Mutating a minibinder against a DUF2190 domain-containing protein

The target is a DUF2190 domain-containing protein from a Gammaproteobacteria bacterium.

Target sequence: MSVTQDTFGQYAGIGFHGQQNTDFPSWISSQHAEGGAIPFGVAVSFGTADHQAVIGGAASADLIGVTVRTQAVENNAAGESVYAEDKAMSVMEKGRMFVTVSDGATRGAPVYVVPATGELVSTVGTNVALTGARFLRSCAAGEVSEIEIK

Starting binder sequence: QNRARQFMREFRQGGGFSREERRRFNRQAGQLSFEQRRFLAQQIQRDPNFARRFAEQDNPQRFIQRARENQ

Here is the predicted structure of the unmutated complex.
């Protein structure tokens, strides 16, 4: 890797966790946060009523998509910006976004979801696949990658 | 249908994560930072009973901090 920004357009916009890549088309639905506050950049699944979603999920078929970073209306006790309980969330069902990947990622690899927390990871283990999703770039553990959800 | 499937999965999973227990878990997890949720997930992967212990806490921040210090 070398050279100026003009030569490496792919370095434009490093991206931060939960940030939508608006240079690409997306499908984003509105869901209300059920059961508690839900952070950005995590997978959510169907809740107990229409237009409600819960963090994480136990099966790929239950997953709706990934929460998109928006203007935060509150921080939780740890100082993280979250969708408050019962607040409407933007949930990306298709599109591209940036996420921190705690176990690192390999370009082209499938995206998995930690059932309890909705964290997006590259390790299969006991995690569930986010159907149609892949990492678009490799990254080291704890760094940001970009995912595509088709 | 997906809501019913999700509920039954949570109800049937060994160790009894009831709907109320999952709601407590979600409410406590919603107070954590990204790094704290990462630690939480790692502990649950090692010991699923950690999820129940976490859900029972009145102070999830203190519980997580103490568990990290003991690691």
């Amino acid at each position: 890797m070398s050279v100026t920004q003009d030569t490496f357009g792919q370095y434009a916009g490093i991206g931060f966790h939960g940030q939508q890549n608006t240079d690409f088309p997306s499908w984003i639905s509105s869901q209300h946060a059920e059961g508690g506050a839900i952070p950005f950049g995590v997978a959510v699944s169907f809740g107990t009523a229409d237009h409600q979603a819960v963090i994480g999920g136990a099966a790929s078929a239950d997953l709706i998509g990934v929460t998109v970073r928006t203007q935060a209306v509150e921080n939780n006790a740890a100082g993280e910006s979250v969708y408050a309980e019962d607040k409407a969330m933007s949930v990306m069902e298709k599109g591209r976004m940036f996420v921190t990947v705690s176990d690192g990622a390999t370009r082209g690899a499938p995206v998995y979801v930690v059932p309890a927390t909705g964290e997006l990871v590259s390790t299969v283990g006991t995690n569930v696949a986010l159907t149609g999703a892949r990492f678009l770039r490799s990254c080291a553990a704890g760094e940001v990658s970009e995912i595509e959800i088709k | 249908q997906n809501r019913a499937r999700q509920f039954m999965r949570e109800f049937r999973q060994g160790g009894g994560f009831s709907r109320e227990e999952r709601r407590r878990f979600n409410r406590q997890a919603g107070q954590l930072s990204f790094e704290q949720r990462r630690f939480l997930a790692q502990q649950i992967q090692r010991d699923p009973n950690f999820a129940r212990r976490f859900a029972e806490q009145d102070n999830p921040q203190r519980f997580i901090q103490r568990a990290r210090e003991n690691q």

All structures and binding effects here are computer predictions, not laboratory measurements.

Does R23F leave predicted binding better or worse than in the template, the best design so far?

Result: Far worse. In the template, still the starting design, R23 in the binder's second helix rests against target G35. With phenylalanine there, the binder finds no reliable docking position. A rigid aromatic ring may be a poor substitute for a flexible, charged chain at this spot.

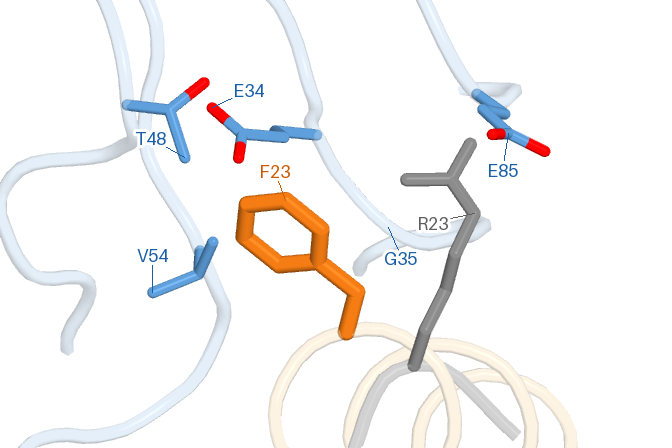
R23F near target G35, T48 and E85, with the old side chain gray, the new one orange and target residues blue. Throughout, dashed lines are the polar contacts of just the one model drawn; the discussion ignores those that don't recur across predictions.

Is L40E bad news for predicted binding?

Result: Yes, very bad news. Binder L40, in the third helix, only grazes target T117, yet the glutamate variant cannot be placed convincingly. So light a contact hardly explains the loss; perhaps the leucine supports the binder's own fold in a way a charged residue cannot.

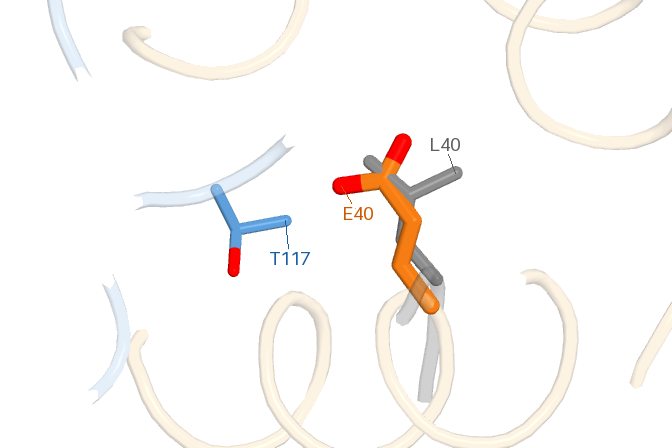
L40E beside target T117.

Does M8H leave the predicted affinity intact?

Result: It actually increases it, and the variant becomes the template. Neither residue at this first-helix position holds a stable contact with the target. Elsewhere, binder F34 gains packing against target E119 and binder R37 against T117, while binder N26 loses its contact with I55. The benefit seems indirect, perhaps a small change in how the helices sit.

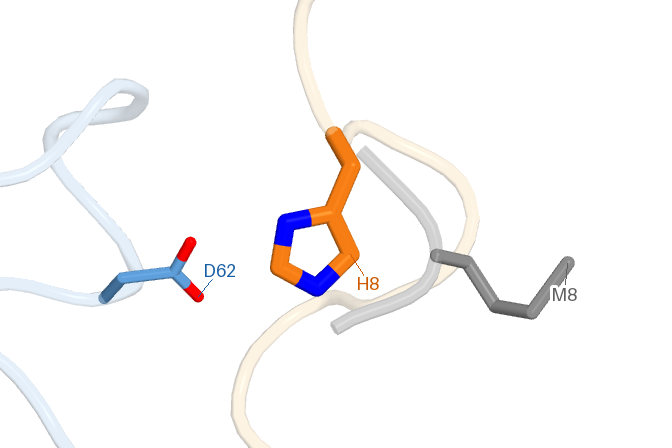
M8H near target D62, with the old binder laid onto the new pose.

Does A29V do anything to modelled binding?

Result: Yes, it strengthens it greatly, and the mutation joins M8H in the template. Alanine in this second-helix position has no lasting contact, whereas valine just reaches target I55 and A116. Its branched side chain plausibly fills a little space beside these nonpolar residues, though the gain is large for so light a touch.

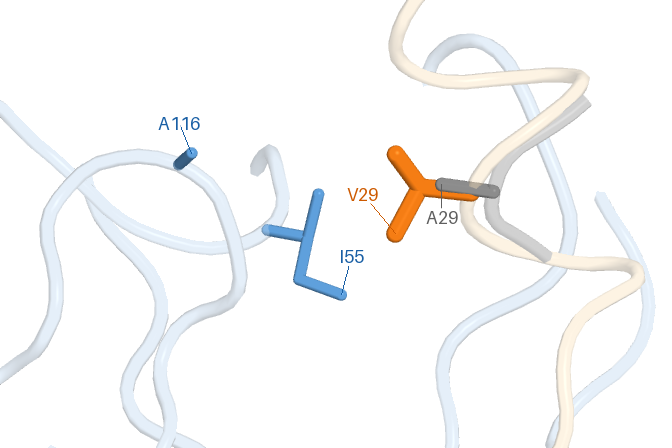
A29V with target I55 and A116.

Is F11Y predicted to make the binder stickier toward the target?

Result: No, binding is likely unchanged, so the template stays. Binder F11, in the first helix, has no consistent target contact, and tyrosine merely brushes target A58. The added hydroxyl appears to find nothing useful to do.

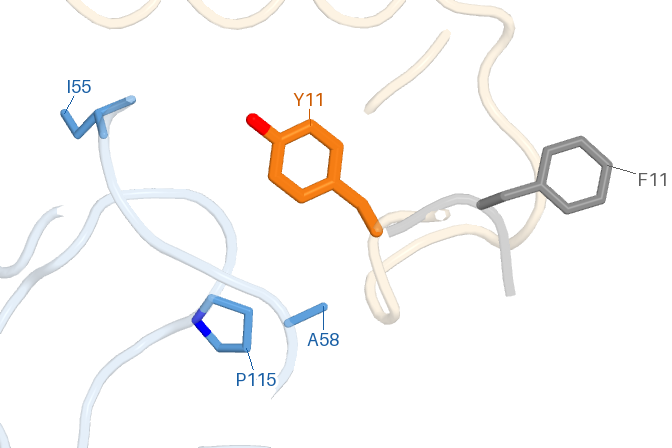
F11Y near target I55, A58 and P115, with the old binder laid onto the new pose.

Do Q13N and Q28N together leave predicted binding better or worse?

Result: Better, and both enter the template. Binder position 13 lies in a loop and position 28 in the second helix. Each mutation shortens the side chain while keeping its amide, and neither position engages the target steadily before or after. The contacts do not explain the gain, and neither mutation can be credited alone.

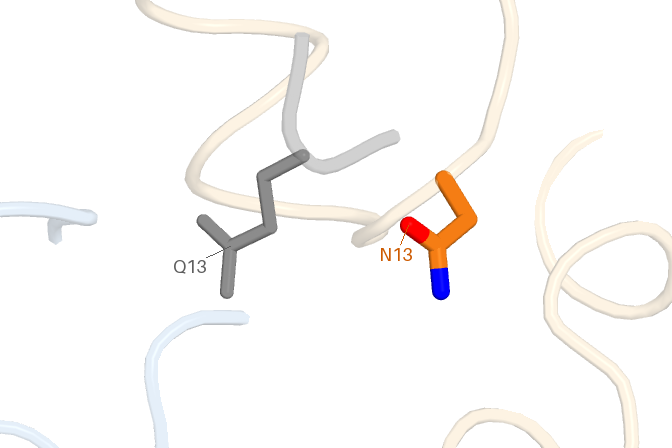
Q13N, with the old binder laid onto the new pose and no target residue close enough to draw.

May I ask whether A41D is bad news for predicted binding?

Result: Yes, it is, and the template keeps alanine. Binder A41, in the third helix, lightly touches target V114 and T117. Aspartate presses against V114, and binder R23 gains a salt bridge to target E85. Holding a charge against a nonpolar valine probably costs more than that bridge returns.

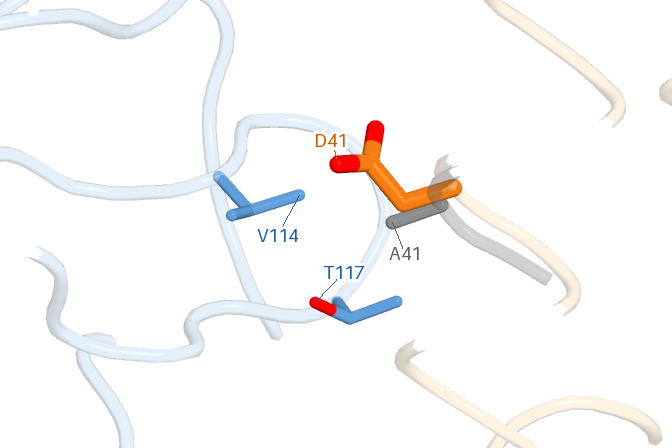
A41D with target V114 and T117.

Does the computed affinity stay intact with R12G?

Result: Yes, it is about the same, and the template is unchanged. Binder R12, in a loop, makes no steady contact. Glycine skims target A58, and neighboring binder F11 settles against target A116. Neither losing the arginine nor adding these contacts seems to matter much.

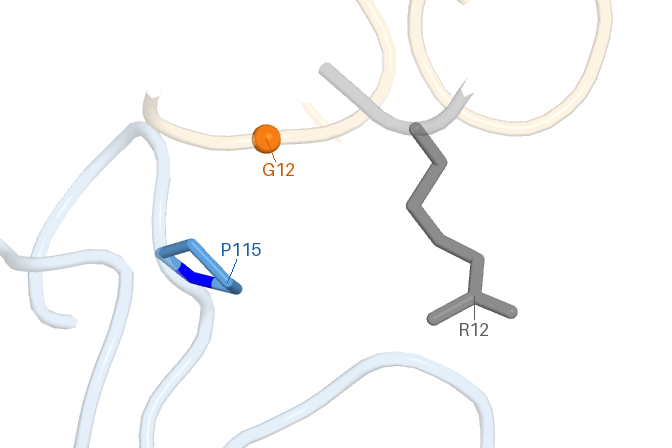
R12G near target P115, with the old binder laid onto the new pose.

Does Q6N do anything at all to predicted binding?

Result: Not really; it is neutral and is not kept. Glutamine at this first-helix position has no stable partner on the target, and the shorter asparagine only grazes target A61. Either amide appears acceptable.

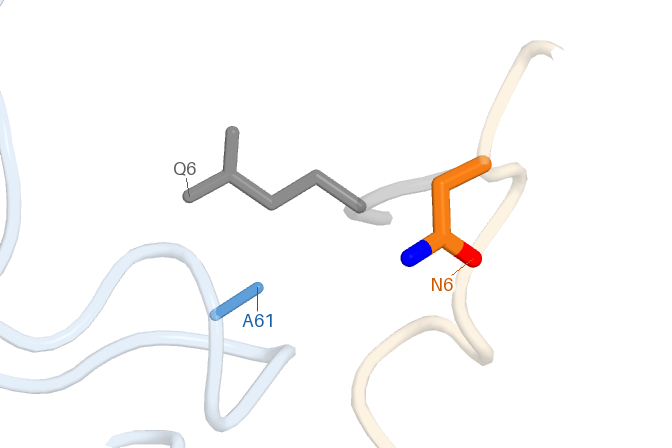
Q6N near target A61, with the old binder laid onto the new pose.

Is R37E expected to make the binder stickier?

Result: No, far less sticky. Binder R37, in the third helix, lies against target P39 and T117 and forms a salt bridge with E80. The glutamate variant has no trustworthy bound pose. Reversing the charge presumably turns attraction to E80 into repulsion, and the shorter chain offers less packing surface.

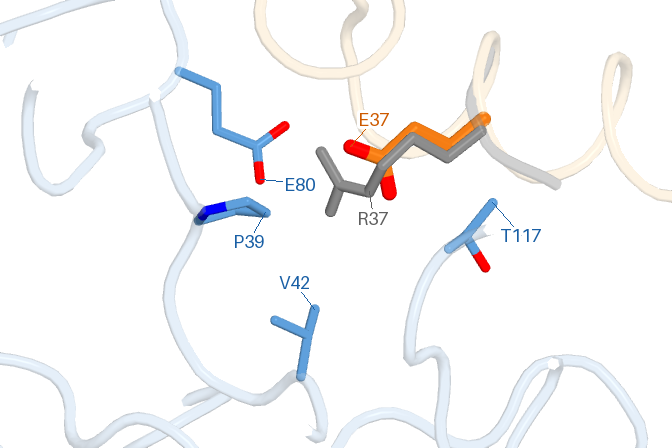
R37E with target P39, E80 and T117, the variant laid onto the earlier design's pose.

Is modelled binding better or worse with F25L and F34M together?

Result: Worse, so neither is kept. Binder F25, in the second helix, packs against target A116, a contact leucine loses. Binder F34, in the third helix, lies against target T100, S102 and E119; methionine keeps T100 and reaches H17 but gives up the other two. The backbone hydrogen bond from position 34 to target E80 survives, and binder V29 gains packing on T117. Broad aromatic rings may cover this surface better, but the blame cannot be divided between the mutations.

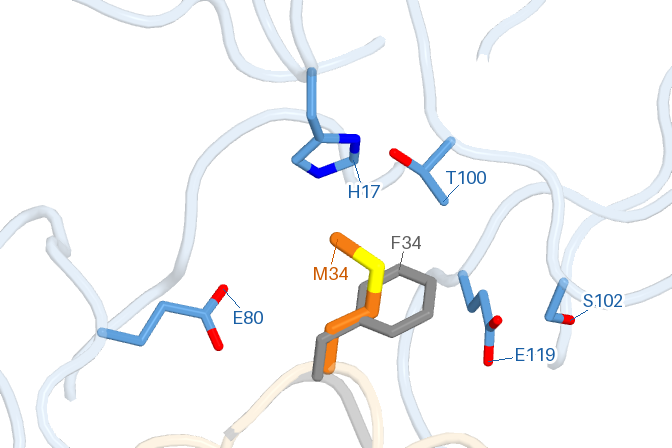
F34M with target H17, E80, T100, S102 and E119.

Would R27I be bad news for computed binding?

Result: Yes, very bad news. Binder R27, in the second helix, makes a backbone-to-backbone hydrogen bond with target G35, and the isoleucine variant no longer docks reliably. Isoleucine has the same backbone groups, but its branching close to the main chain may hinder that approach. Charge could matter too, since R27 pairs with target E85 in the starting design.

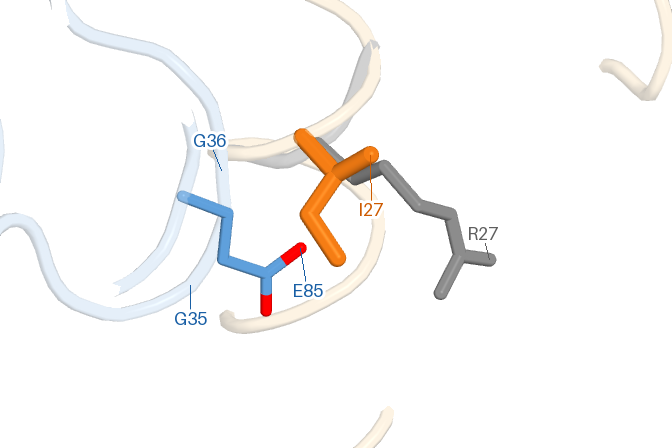
R27I with target G35, G36 and E85, the variant laid onto the earlier design's pose.

Do V29S and A41L together leave the predicted affinity intact?

Result: No, it drops sharply. In the template, binder V29 lightly touches target I55 and A116, and binder A41 does the same with V114 and T117. The double variant yields no dependable complex. Serine may forfeit the nonpolar fit of valine, and leucine may crowd position 41, but either or both could be responsible.

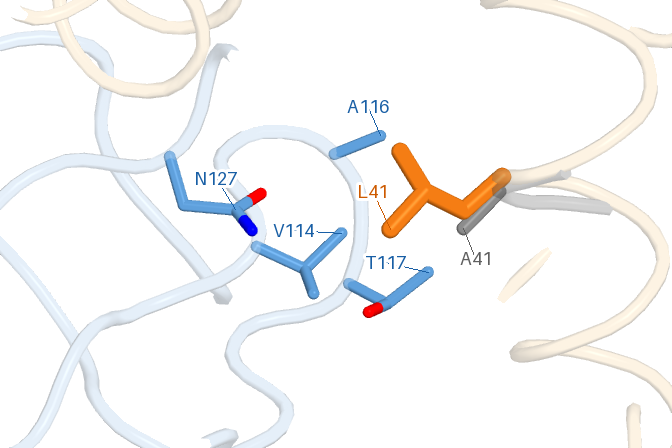
A41L with target V114, A116 and T117, the variant laid onto the earlier design's pose.

Does F25Y do anything to predicted binding?

Result: Not really, so the template keeps phenylalanine. Where binder F25 packs against target A116, tyrosine hydrogen-bonds to that residue's backbone. The binder shifts, bringing its N26 against target G35. The two aromatic residues seem to serve about equally well through different interactions.

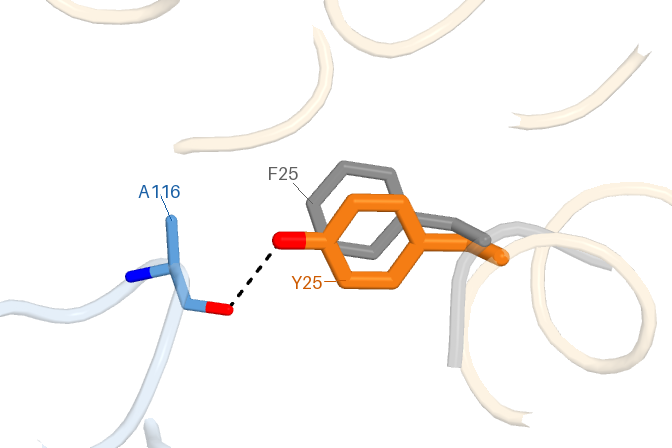
F25Y beside target A116.

Is R9N likely to make the binder stickier in the prediction?

Result: No, binding looks unchanged, and the template stands. Neither arginine nor asparagine at this first-helix position contacts the target consistently, which suggests that the positive charge is dispensable.

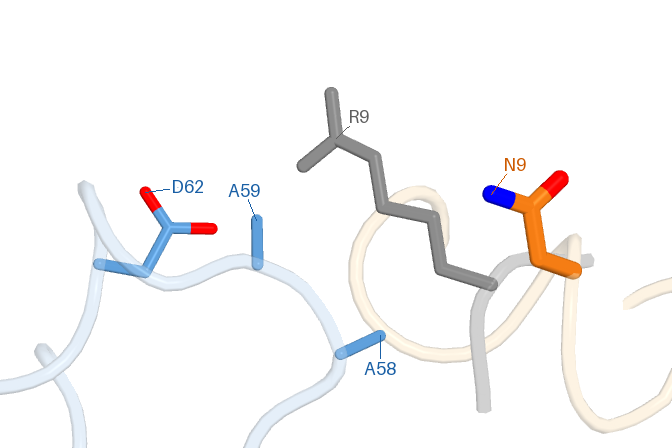
R9N near target A58, A59 and D62.

Does F25V leave predicted binding better or worse than in the template?

Result: Worse. Valine loses the contact that binder F25 makes with target A116. The pose shifts, and binder V29 and A41 pack against target T117 and V114 respectively, without making up the loss. Since leucine also loses A116 while tyrosine stays in touch, this position probably needs the reach of an aromatic ring.

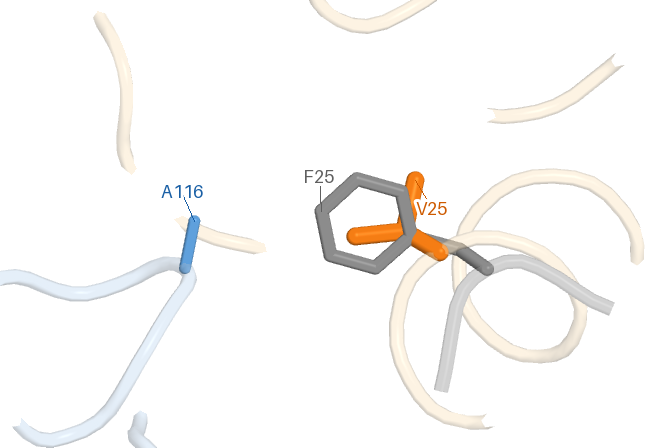
F25V beside target A116.

Is R9I bad news for modelled binding?

Result: Yes, very bad news, although binder position 9 has no steady target contact with either residue. The binder repositions: its R5 forms a salt bridge with target D62, its F11 meets A116 and its N26 meets G35. These additions do not explain the drop. As asparagine is tolerated, a branched, nonpolar residue may disturb the first helix or its placement where a polar one does not.

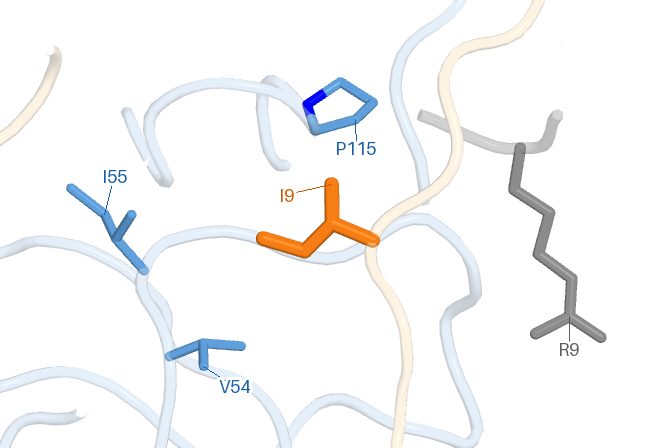
R9I near target V54, I55 and P115, with the old binder laid onto the new pose.

Does R12H leave the predicted affinity intact?

Result: Yes, it is about equal, and the template stays. Neither arginine nor histidine in this binder loop holds on to the target. Together with the glycine variant, this suggests a tolerant position.

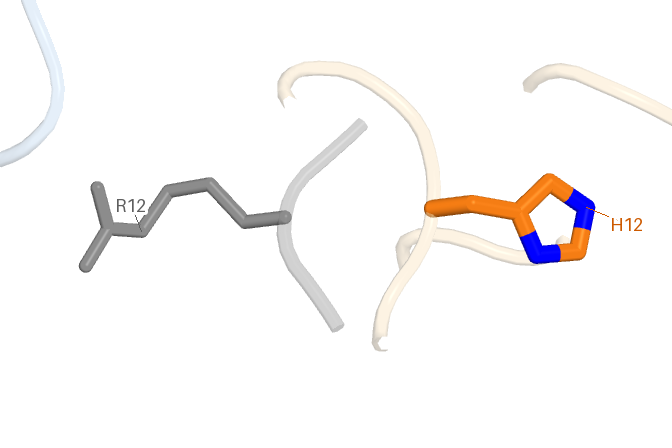
R12H, with the old binder laid onto the new pose and no target residue close enough to draw.

The best design overall carries M8H, Q13N, Q28N and A29V. It is predicted to bind far better than the starting design, with a confidently modelled interface.

Final binder sequence: QNRARQFHREFRNGGGFSREERRRFNRNVGQLSFEQRRFLAQQIQRDPNFARRFAEQDNPQRFIQRARENQ

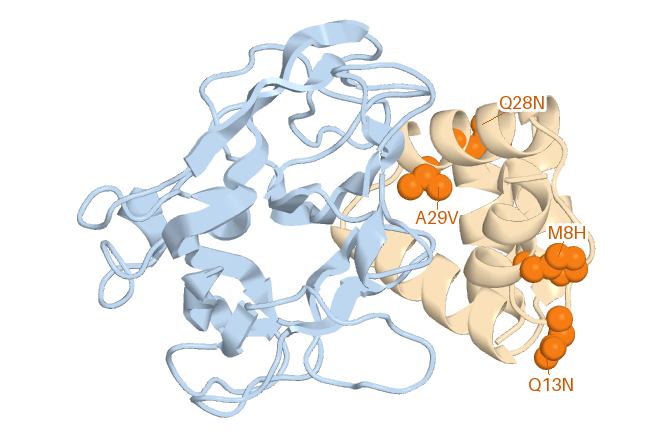
The final complex, with the target pale blue, the binder pale orange and the side chains that differ from the start as orange spheres.

What does this target want from a binder?

The predictions favor an interface carried by the binder's second and third helices. They favor an aromatic residue at binder position 25 to reach target A116, valine at 29 beside I55 and A116, and arginine at 37 to pair with E80 and lie against P39 and T117. Binder F34 covers target T100, S102 and E119, though its replacement is tested only alongside another mutation. Backbone hydrogen bonds link binder R27 to target G35, G30 and L32 to N76, and F34 to E80. Binder N26, R38 and Q61 add packing against target I55, S102 and A77/A78, respectively.

The predictions also favor keeping binder R23, R27, L40 and a small, uncharged A41. Away from the contacts, they favor H8, the N13/N28 pair and a polar residue at 9, while positions 6, 11 and 12 accept the substitutions tried. They disfavor acidic residues at 37, 40 or 41, valine at 25, and the hydrophobic replacements tried for the arginines at 9, 23 and 27.